Reshaping an antibody Fv against a DUF721 domain-containing protein

The target was a DUF721 domain-containing protein from a Saprospirales bacterium, possibly represented here by just one of its domains.

Target sequence: MFHKKYNDRKISEVLDEFIQKNKRIQIHHELKLIQDAWKSEMGDMINGYTSKFFIKHGKLEITLTSAPLRAELSMSKPKVIKLLNEKIGYHIIKEIVLR

The site considered here lay mostly on helices. It mixed greasy side chains (M42, M45, I46, L69, L73, V80, L83) with charged ones (E41, E72, K79), and G43, T65 and S66 sat in loops. The binder was an antibody Fv, with a heavy chain (HC) and a light chain (LC), each numbered sequentially from its first residue. Nothing was tested at the bench: the structures, like every effect on binding, are a model's predictions. For the starting design, the model found no placement on the target that could be trusted.

Starting design, HC then LC: VH: EVQLVESGGGLVQPGGSLRLSCAASGFTKTFDIMHWVRQAPGKGLEWVASIVDLLDNTYYADSVKGRFTISADTSKNTAYLQMNSLRAEDTAVYYCARNSDYNPYLMDYWGQGTLVTVSS VL: DIQMTQSPSSLSASVGDRVTITCRASQSISSYLAWYQQKPGKAPKLLIYSASSLQSGVPSRFSGSRSGTDFTLTISSLQPEDFATYYCQQALSYPLTFGQGTKVEIK

Structure prediction before any mutation:
Amino acid sequence: MFHKKYNDRKISEVLDEFIQKNKRIQIHHELKLIQDAWKSEMGDMINGYTSKFFIKHGKLEITLTSAPLRAELSMSKPKVIKLLNEKIGYHIIKEIVLR
Amino acid sequence: EVQLVESGGGLVQPGGSLRLSCAASGFTKTFDIMHWVRQAPGKGLEWVASIVDLLDNTYYADSVKGRFTISADTSKNTAYLQMNSLRAEDTAVYYCARNSDYNPYLMDYWGQGTLVTVSS
Amino acid sequence: DIQMTQSPSSLSASVGDRVTITCRASQSISSYLAWYQQKPGKAPKLLIYSASSLQSGVPSRFSGSRSGTDFTLTISSLQPEDFATYYCQQALSYPLTFGQGTKVEIK
């Protein structure tokens, strides 16, 4: 009787995988743009205290190891968003969370 | 080398106005905070106001809110303190200071100060 | 607002003495505390940042420590140039606040 290794996948599964790969590539590209803008615009002190970046659906999470710096930047989130997006040239960032 | 020079102090009557300047050199312009700290004769240090140059955020001590305005001109690397409705208790040496590389609220560069005397 | 209570207000000491000045915060400030030295007619000079880190160019006889909300500046062997007024400052949040100062005078 029929004993084939079943290796084909439904077209919907292949499309889902393609979409997920493109999302990961886009996120990686966006993070690179954001990290480069942050490095150039924020200076050595802020960059010395910045440990992690994460973005999902335009929500940028930045981890800062200085509570005073986190407090200061939290007072001006809209200005930080504007500064970074203008440097990037695209409106990638919609919201910032400072941790 | 970082250098801060205050100017604009003097004698003024109660209710009068003065504008202090703090000219800075040797700093990068990416993220700087300029602070004004005052010291009345024979008294301790009192923080007055701060401005975050890049973000244009301003902060004031309660004793000066509504009367003093801090500003900056990044093209001249200069901070200003506009002092209105001056009172006798505003008599002090006014120092400008800039943030340290380690904490935005620390002051590791200070000017030599400018004297403001508010007297009838 | 975070209040900084500094003690003593003044002290007299001799060259070579060990000097200790204390500062207490009204609430937790973690290690976000600085010590300044001020000589008459001069601007303050940063000595210690982050409670215990020595600013560049400051002699090793100066040290800082923290226990909870209590902070200490120690001069291990007082020198003639150390006669000054010392201030603590919290560096956590606005309004920025200083202790009232401690004048160290020659005995």

The first candidate carried HC Y102F, in the third heavy-chain loop (CDR-H3). It was predicted to bind about as well as the start, which remained the current lead. The substitution removed a hydroxyl and kept the aromatic ring, but neither version was placed reliably, so the contacts could not explain the result.

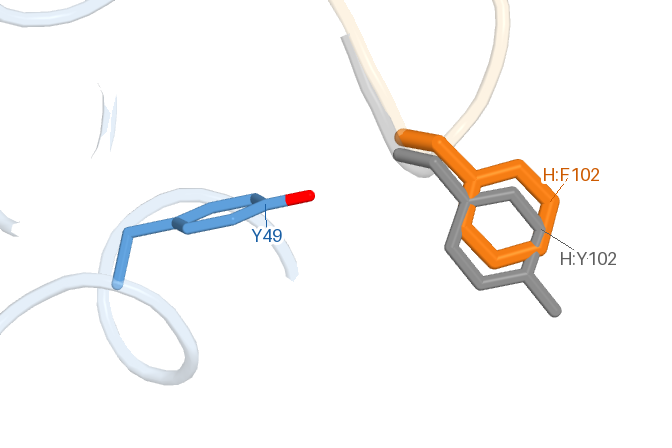
HC Y102F, with the old side chain in gray, the new one in orange and target residue Y49 in blue. Dashes in these pictures mark polar contacts in a single prediction; the text follows the consensus of the predictions, so the two can differ.

The second candidate carried HC L55F, in CDR-H2. It was a better predicted binder and became the current lead. L55 had no dependable contacts to compare, whereas F55 packed against the target's M42, S76, K79, V80 and L83, and its backbone hydrogen-bonded to K79. The broad aromatic ring probably suited this largely greasy patch.

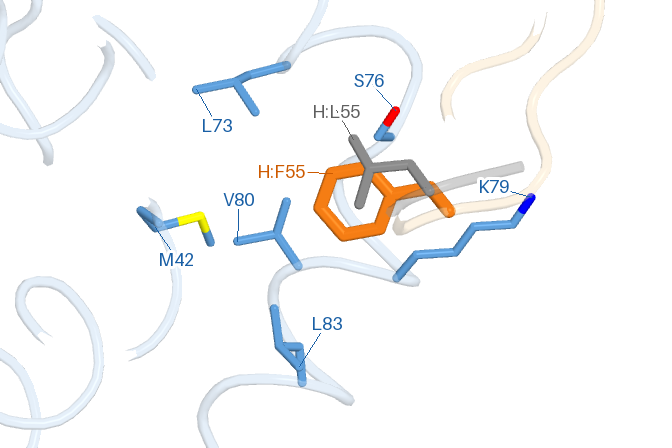
HC L55F near target residues M42, L73, S76, K79, V80 and L83.

Next came LC S30G, in CDR-L1. The prediction was level with the current lead, which stayed in place. Neither the serine nor the glycine held a steady contact with the target, so a small change in size and polarity there probably had little to act on.

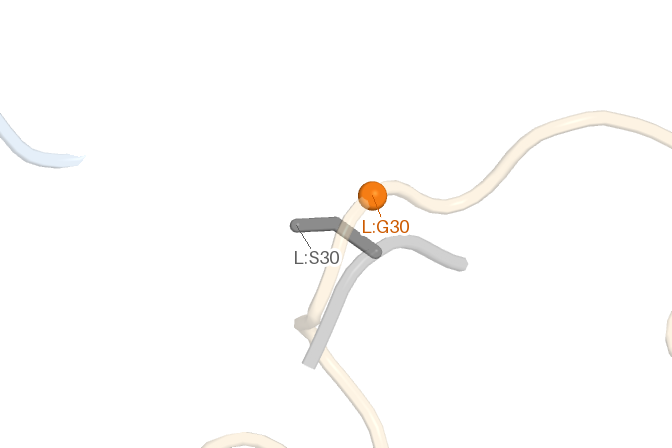
LC S30G, with no target residue close enough to be drawn.

Four substitutions were then combined: HC N57D in CDR-H2, HC S100A and N103R in CDR-H3, and LC Y32F in CDR-L1. The modelled interface deteriorated severely, and the lead was kept. In the lead, N57 hydrogen-bonded to S76 and K79, S100 lightly touched M45, and N103 packed on P68. LC Y32 packed on A67 and P68, and its side chain hydrogen-bonded to the backbone of A67. The candidate had no reliable placement. Phenylalanine cannot make that side-chain hydrogen bond, which may have contributed, but the four effects could not be separated.

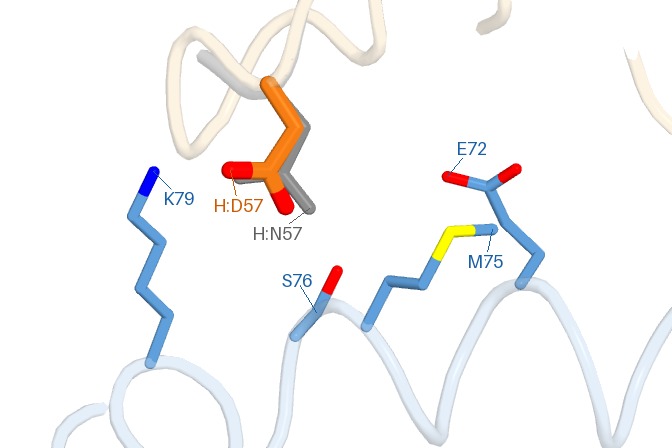
HC N57D laid onto the earlier design's pose, near target residues E72, M75, S76 and K79.

The following candidate paired HC F55I with HC Y59L, both in CDR-H2. It fell far behind in the prediction and was not carried forward. F55 had covered the patch from M42 to L83, while Y59 had packed on E72 and M75 and hydrogen-bonded to E72. Neither replacement was placed with confidence. Leucine has no polar group to offer E72, a possible part of the loss, though the pair left the blame shared.

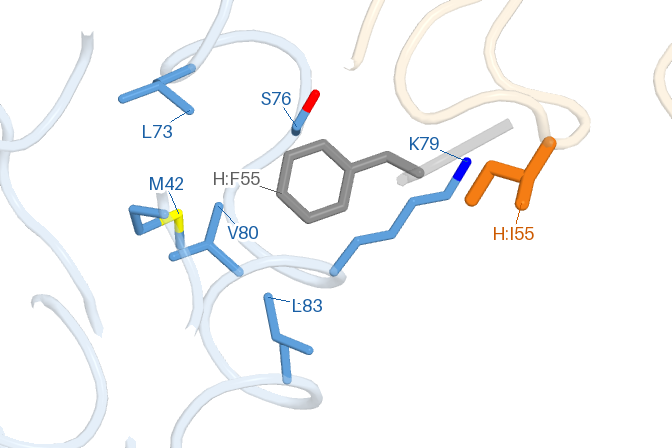
HC F55I laid onto the earlier design's pose, near target residues M42, L73, S76, K79, V80 and L83.

HC L54F, next door in CDR-H2, was tried alone. It was a poorer predicted binder, so the lead stood. Both L54 and F54 packed on L83, but with phenylalanine there, F55 lost its own contact with L83, HC Y105 no longer packed on E72, and LC Y94 lost a hydrogen bond to E72. The bulkier ring may have crowded its neighbors.

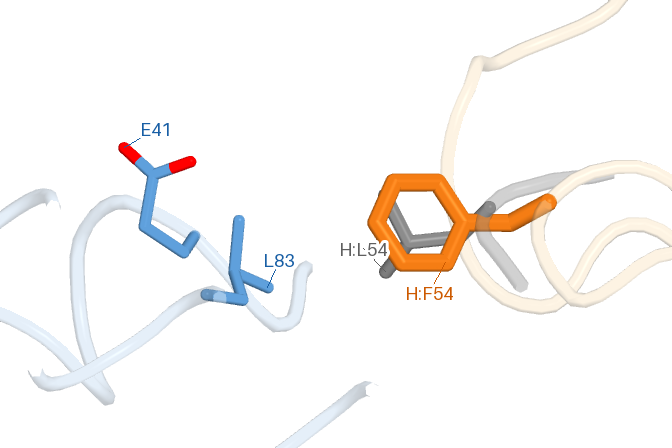
HC L54F near target residues E41 and L83.

HC D101G, in CDR-H3, took away an acidic side chain. The modelled interface was essentially unchanged, and the lead remained. D101 had only grazed M45 and Y49, and G101 still grazed M45. Around it, F31 moved from M45 to L73, P104 lost M45, and Y102 gained packing on Y49 while its backbone hydrogen bond shifted from Y49 to S66. These gains and losses may have roughly balanced.

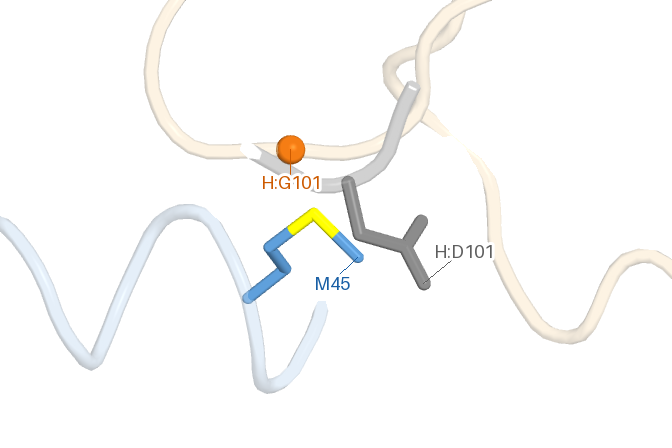
HC D101G near target residue M45.

Another group of four joined HC F55H, HC D101R, HC Y102L and LC Y32S. It came out far behind in the prediction, and the lead was retained. The lead's F55 packing, the backbone hydrogen bond from Y102 to Y49 and LC Y32's contacts with A67 and P68 had no dependable counterparts in the candidate. Histidine is more polar than phenylalanine and may have suited the greasy patch less well, but no single substitution could be held responsible.

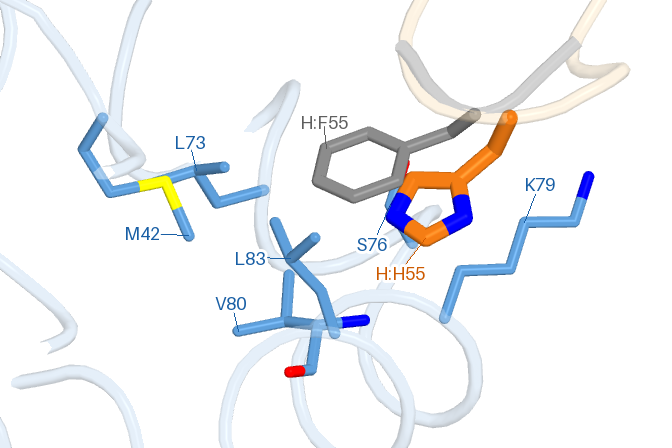
HC F55H laid onto the earlier design's pose, near target residues M42, L73, S76, K79, V80 and L83.

HC Y102H and HC N103Y, neighbors in CDR-H3, were changed together. This candidate came out ahead in the prediction and became the current lead. H102 kept the backbone hydrogen bond to Y49, while Y103 gave up N103's packing on P68 for light contact with M45 and Y49. Elsewhere, L54 gained M42 and P104 gained L69, but F31 lost M45 and I46, and I33 lost E72. The contacts did not clearly explain the improvement, nor did they divide the credit.

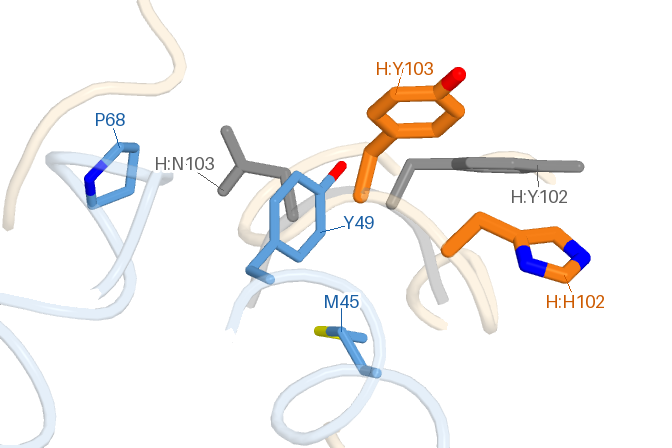
HC Y102H and N103Y near target residues M45, Y49 and P68.

The next pair was HC F55L in CDR-H2 and HC Y105R in CDR-H3. The modelled interface deteriorated badly, leaving the lead in place. F55 had packed on M42, L73, S76, K79 and V80, and Y105 had packed on P68 and hydrogen-bonded to E72. Neither new residue was placed reliably. Arginine's positive charge might have been expected to suit E72, but it lacks tyrosine's aromatic ring, which may have mattered beside P68.

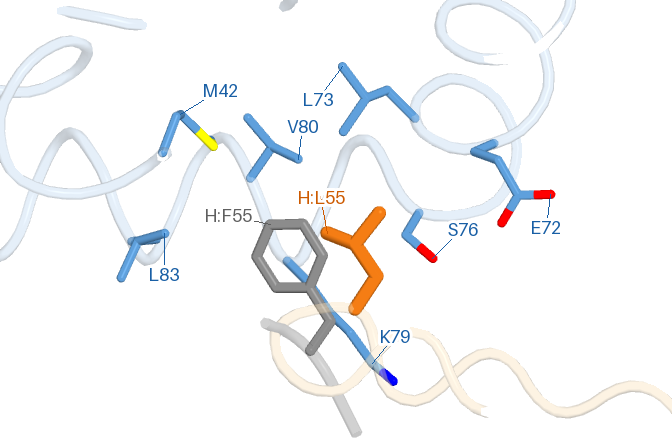
HC F55L near target residues M42, E72, L73, S76, K79, V80 and L83.

LC Y94V, in CDR-L3, was a single substitution. It was a far poorer predicted binder, and the lead was kept. Y94 had made only light contact with E72, and V94 had no dependable placement. Valine is smaller and cannot hydrogen-bond through its side chain, but so slight a contact did not account for so large a drop.

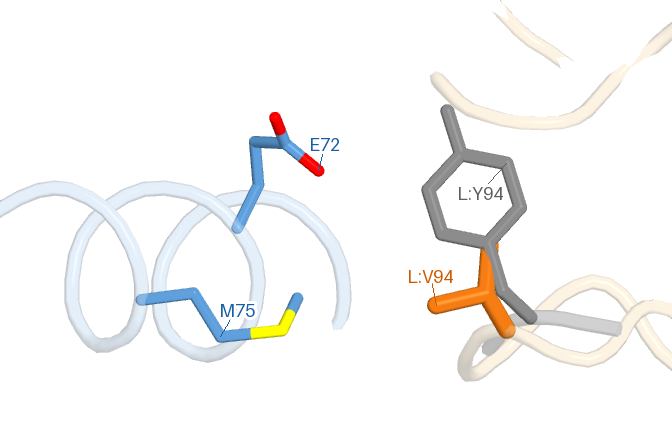
LC Y94V near target residues E72 and M75.

Four substitutions followed: HC F31Y and M34I in CDR-H1, HC F55L in CDR-H2, and LC S30G in CDR-L1. The modelled interface improved, and the candidate became the current lead. F31 had lacked steady contact, while Y31 packed on M42, I46 and L69. L55 kept the backbone hydrogen bond to K79 but packed only on S76. T30 gained M42 and G43, and L54 gained L83, while P104 lost P68 and L69 and LC Y32 lost its packing on A67. Positions 34 and LC 30 touched nothing steadily before or after. Tyrosine's new packing was a plausible contributor, though the credit remained shared.

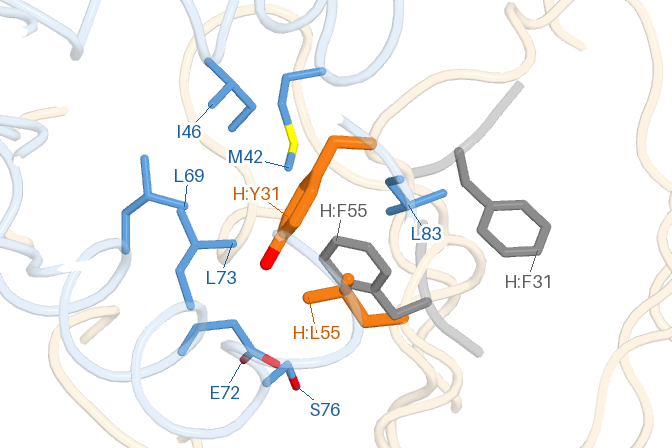
HC F55L and F31Y near target residues M42, I46, L69, E72, L73, S76 and L83.

HC Y103D returned to CDR-H3 alone. It was a better predicted binder and became the current lead. Y103 had packed on Y49 and P68, whereas D103 only skimmed M45 and Y49. The gains lay elsewhere: Y31 formed a hydrogen bond to E72, and LC Y32 again packed on A67. In exchange, N57 lost a hydrogen bond to E72 and LC L92 lost P68. The aspartate's own contacts did not explain the improvement.

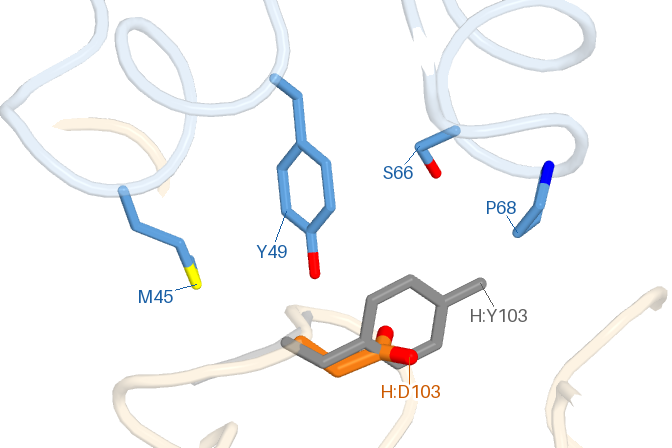
HC Y103D near target residues M45, Y49, S66 and P68.

HC P104L, the adjacent position, was also tested singly. The candidate fell far behind in the prediction, and the lead held. P104 had packed on M45, while L104 packed on L69. Y31 lost its hydrogen bond to E72, and Y105 lost its packing on L69. Both residues at 104 are nonpolar, so greasiness alone was evidently not enough; the larger leucine may have displaced Y105 from L69.

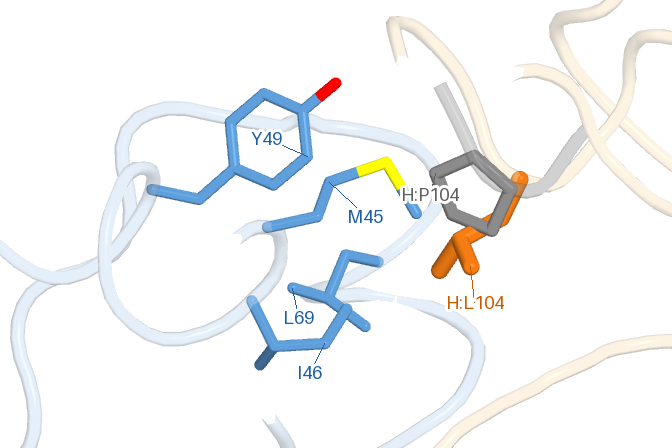
HC P104L near target residues M45, I46, Y49 and L69.

HC Y31T, S100M and Y105N were then combined with LC Y32K. The result was a much poorer predicted binder, and the lead was unchanged. Y31 had packed on M42, I46, L69 and L73, shared a backbone-to-backbone hydrogen bond with M42, and hydrogen-bonded to E72. Y105 had packed on P68, L69 and E72, with its own hydrogen bond to E72, and LC Y32 had held A67 and P68. None of the replacements was placed reliably. Three aromatic rings vanished at once, a likely but undivided cause.

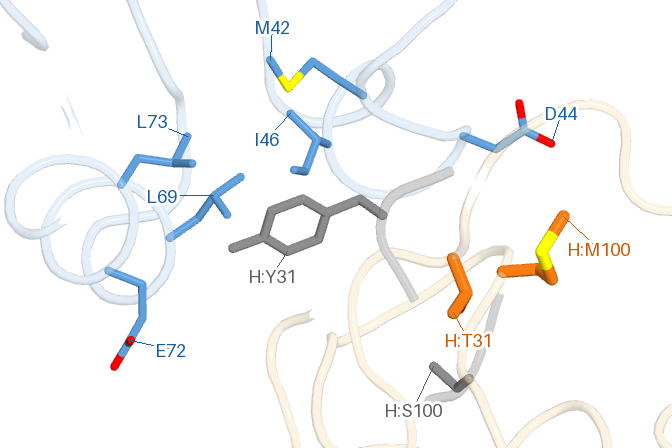
HC Y31T and S100M near target residues M42, D44, I46, L69, E72 and L73.

HC V52R in CDR-H2 was paired with HC S100V in CDR-H3. The modelled interface deteriorated sharply, so the lead stayed. V52 had barely met E72, while R52 packed on it and formed a salt bridge. V100, like S100, only lightly touched M45. K29 gained D44, L55 gained V80, and D56 gained a backbone hydrogen bond to K79, but T30 lost E41, M42 and G43. The matched charges evidently did not make up for the pair's other effects, and the contacts left the size of the drop unexplained.

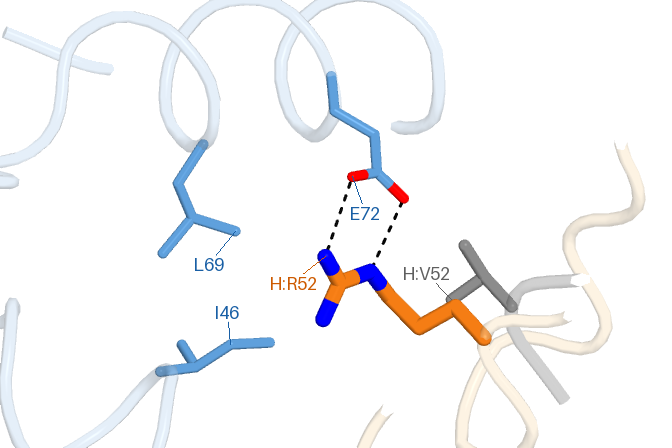
HC V52R near target residues I46, L69 and E72.

Then came HC T30S, V52T and D103S together with LC A91D, in CDR-L3. This candidate was far behind in the prediction, and the lead was not replaced. T30 had packed on E41, M42 and G43; V52, D103 and LC A91 had made only light contacts, with A91 beside P68. No replacement had a dependable placement. Serine is smaller than threonine and may have covered less of the target, but the four changes could not be told apart.

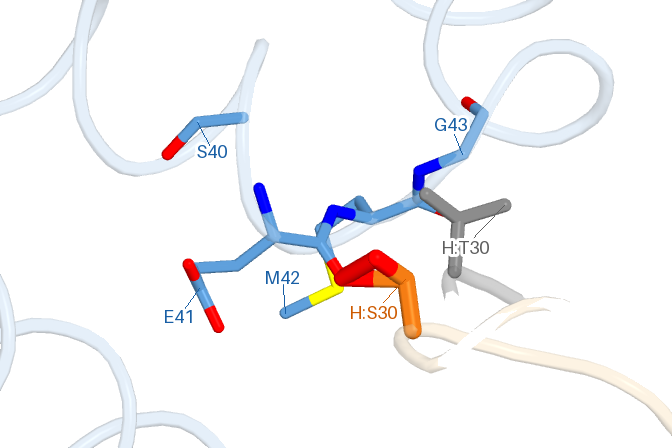
HC T30S near target residues S40, E41, M42 and G43.

The best design overall was therefore the one that gained HC Y103D. Relative to the start it carried HC F31Y, M34I, Y102H and N103D, plus LC S30G, with HC 55 back to leucine. It was a far better predicted binder than the start, and its modelled interface was confident.

Final design, HC then LC: VH: EVQLVESGGGLVQPGGSLRLSCAASGFTKTYDIIHWVRQAPGKGLEWVASIVDLLDNTYYADSVKGRFTISADTSKNTAYLQMNSLRAEDTAVYYCARNSDHDPYLMDYWGQGTLVTVSS VL: DIQMTQSPSSLSASVGDRVTITCRASQSIGSYLAWYQQKPGKAPKLLIYSASSLQSGVPSRFSGSRSGTDFTLTISSLQPEDFATYYCQQALSYPLTFGQGTKVEIK

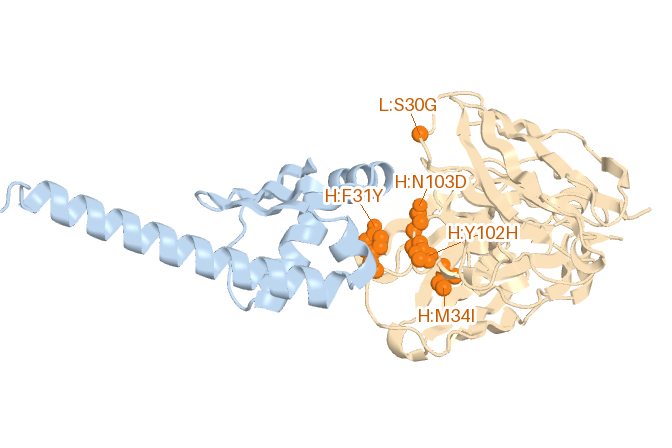
The whole final complex, with the target in pale blue, the binder in pale orange, and side chains that differ from the start as orange spheres.

Taken together, the predictions favored a binder that met this target's greasy helices with aromatic and nonpolar side chains while answering E72 with hydrogen bonds. HC Y31, Y59 and Y105 did both in the final model, and LC Y32 served A67 and P68. Replacements at these four tyrosines failed only in combinations, so keeping them is prudent rather than proven. LC Y94 had firmer support, since valine alone was costly. HC 54 favored leucine over phenylalanine, and HC 104 favored proline over leucine. HC 55 wanted a nonpolar residue: phenylalanine improved the start, and leucine was accepted later alongside other changes. HC T30 and N57 added contacts worth preserving, though neither was tested alone. At HC 103, aspartate was favored over tyrosine for reasons the contacts did not show. The clearest things to avoid were extra bulk at HC 54 and the loss of LC Y94 or HC P104. An added arginine also deserved caution: every candidate containing one fared far worse, even with a salt bridge to E72, though always alongside other substitutions.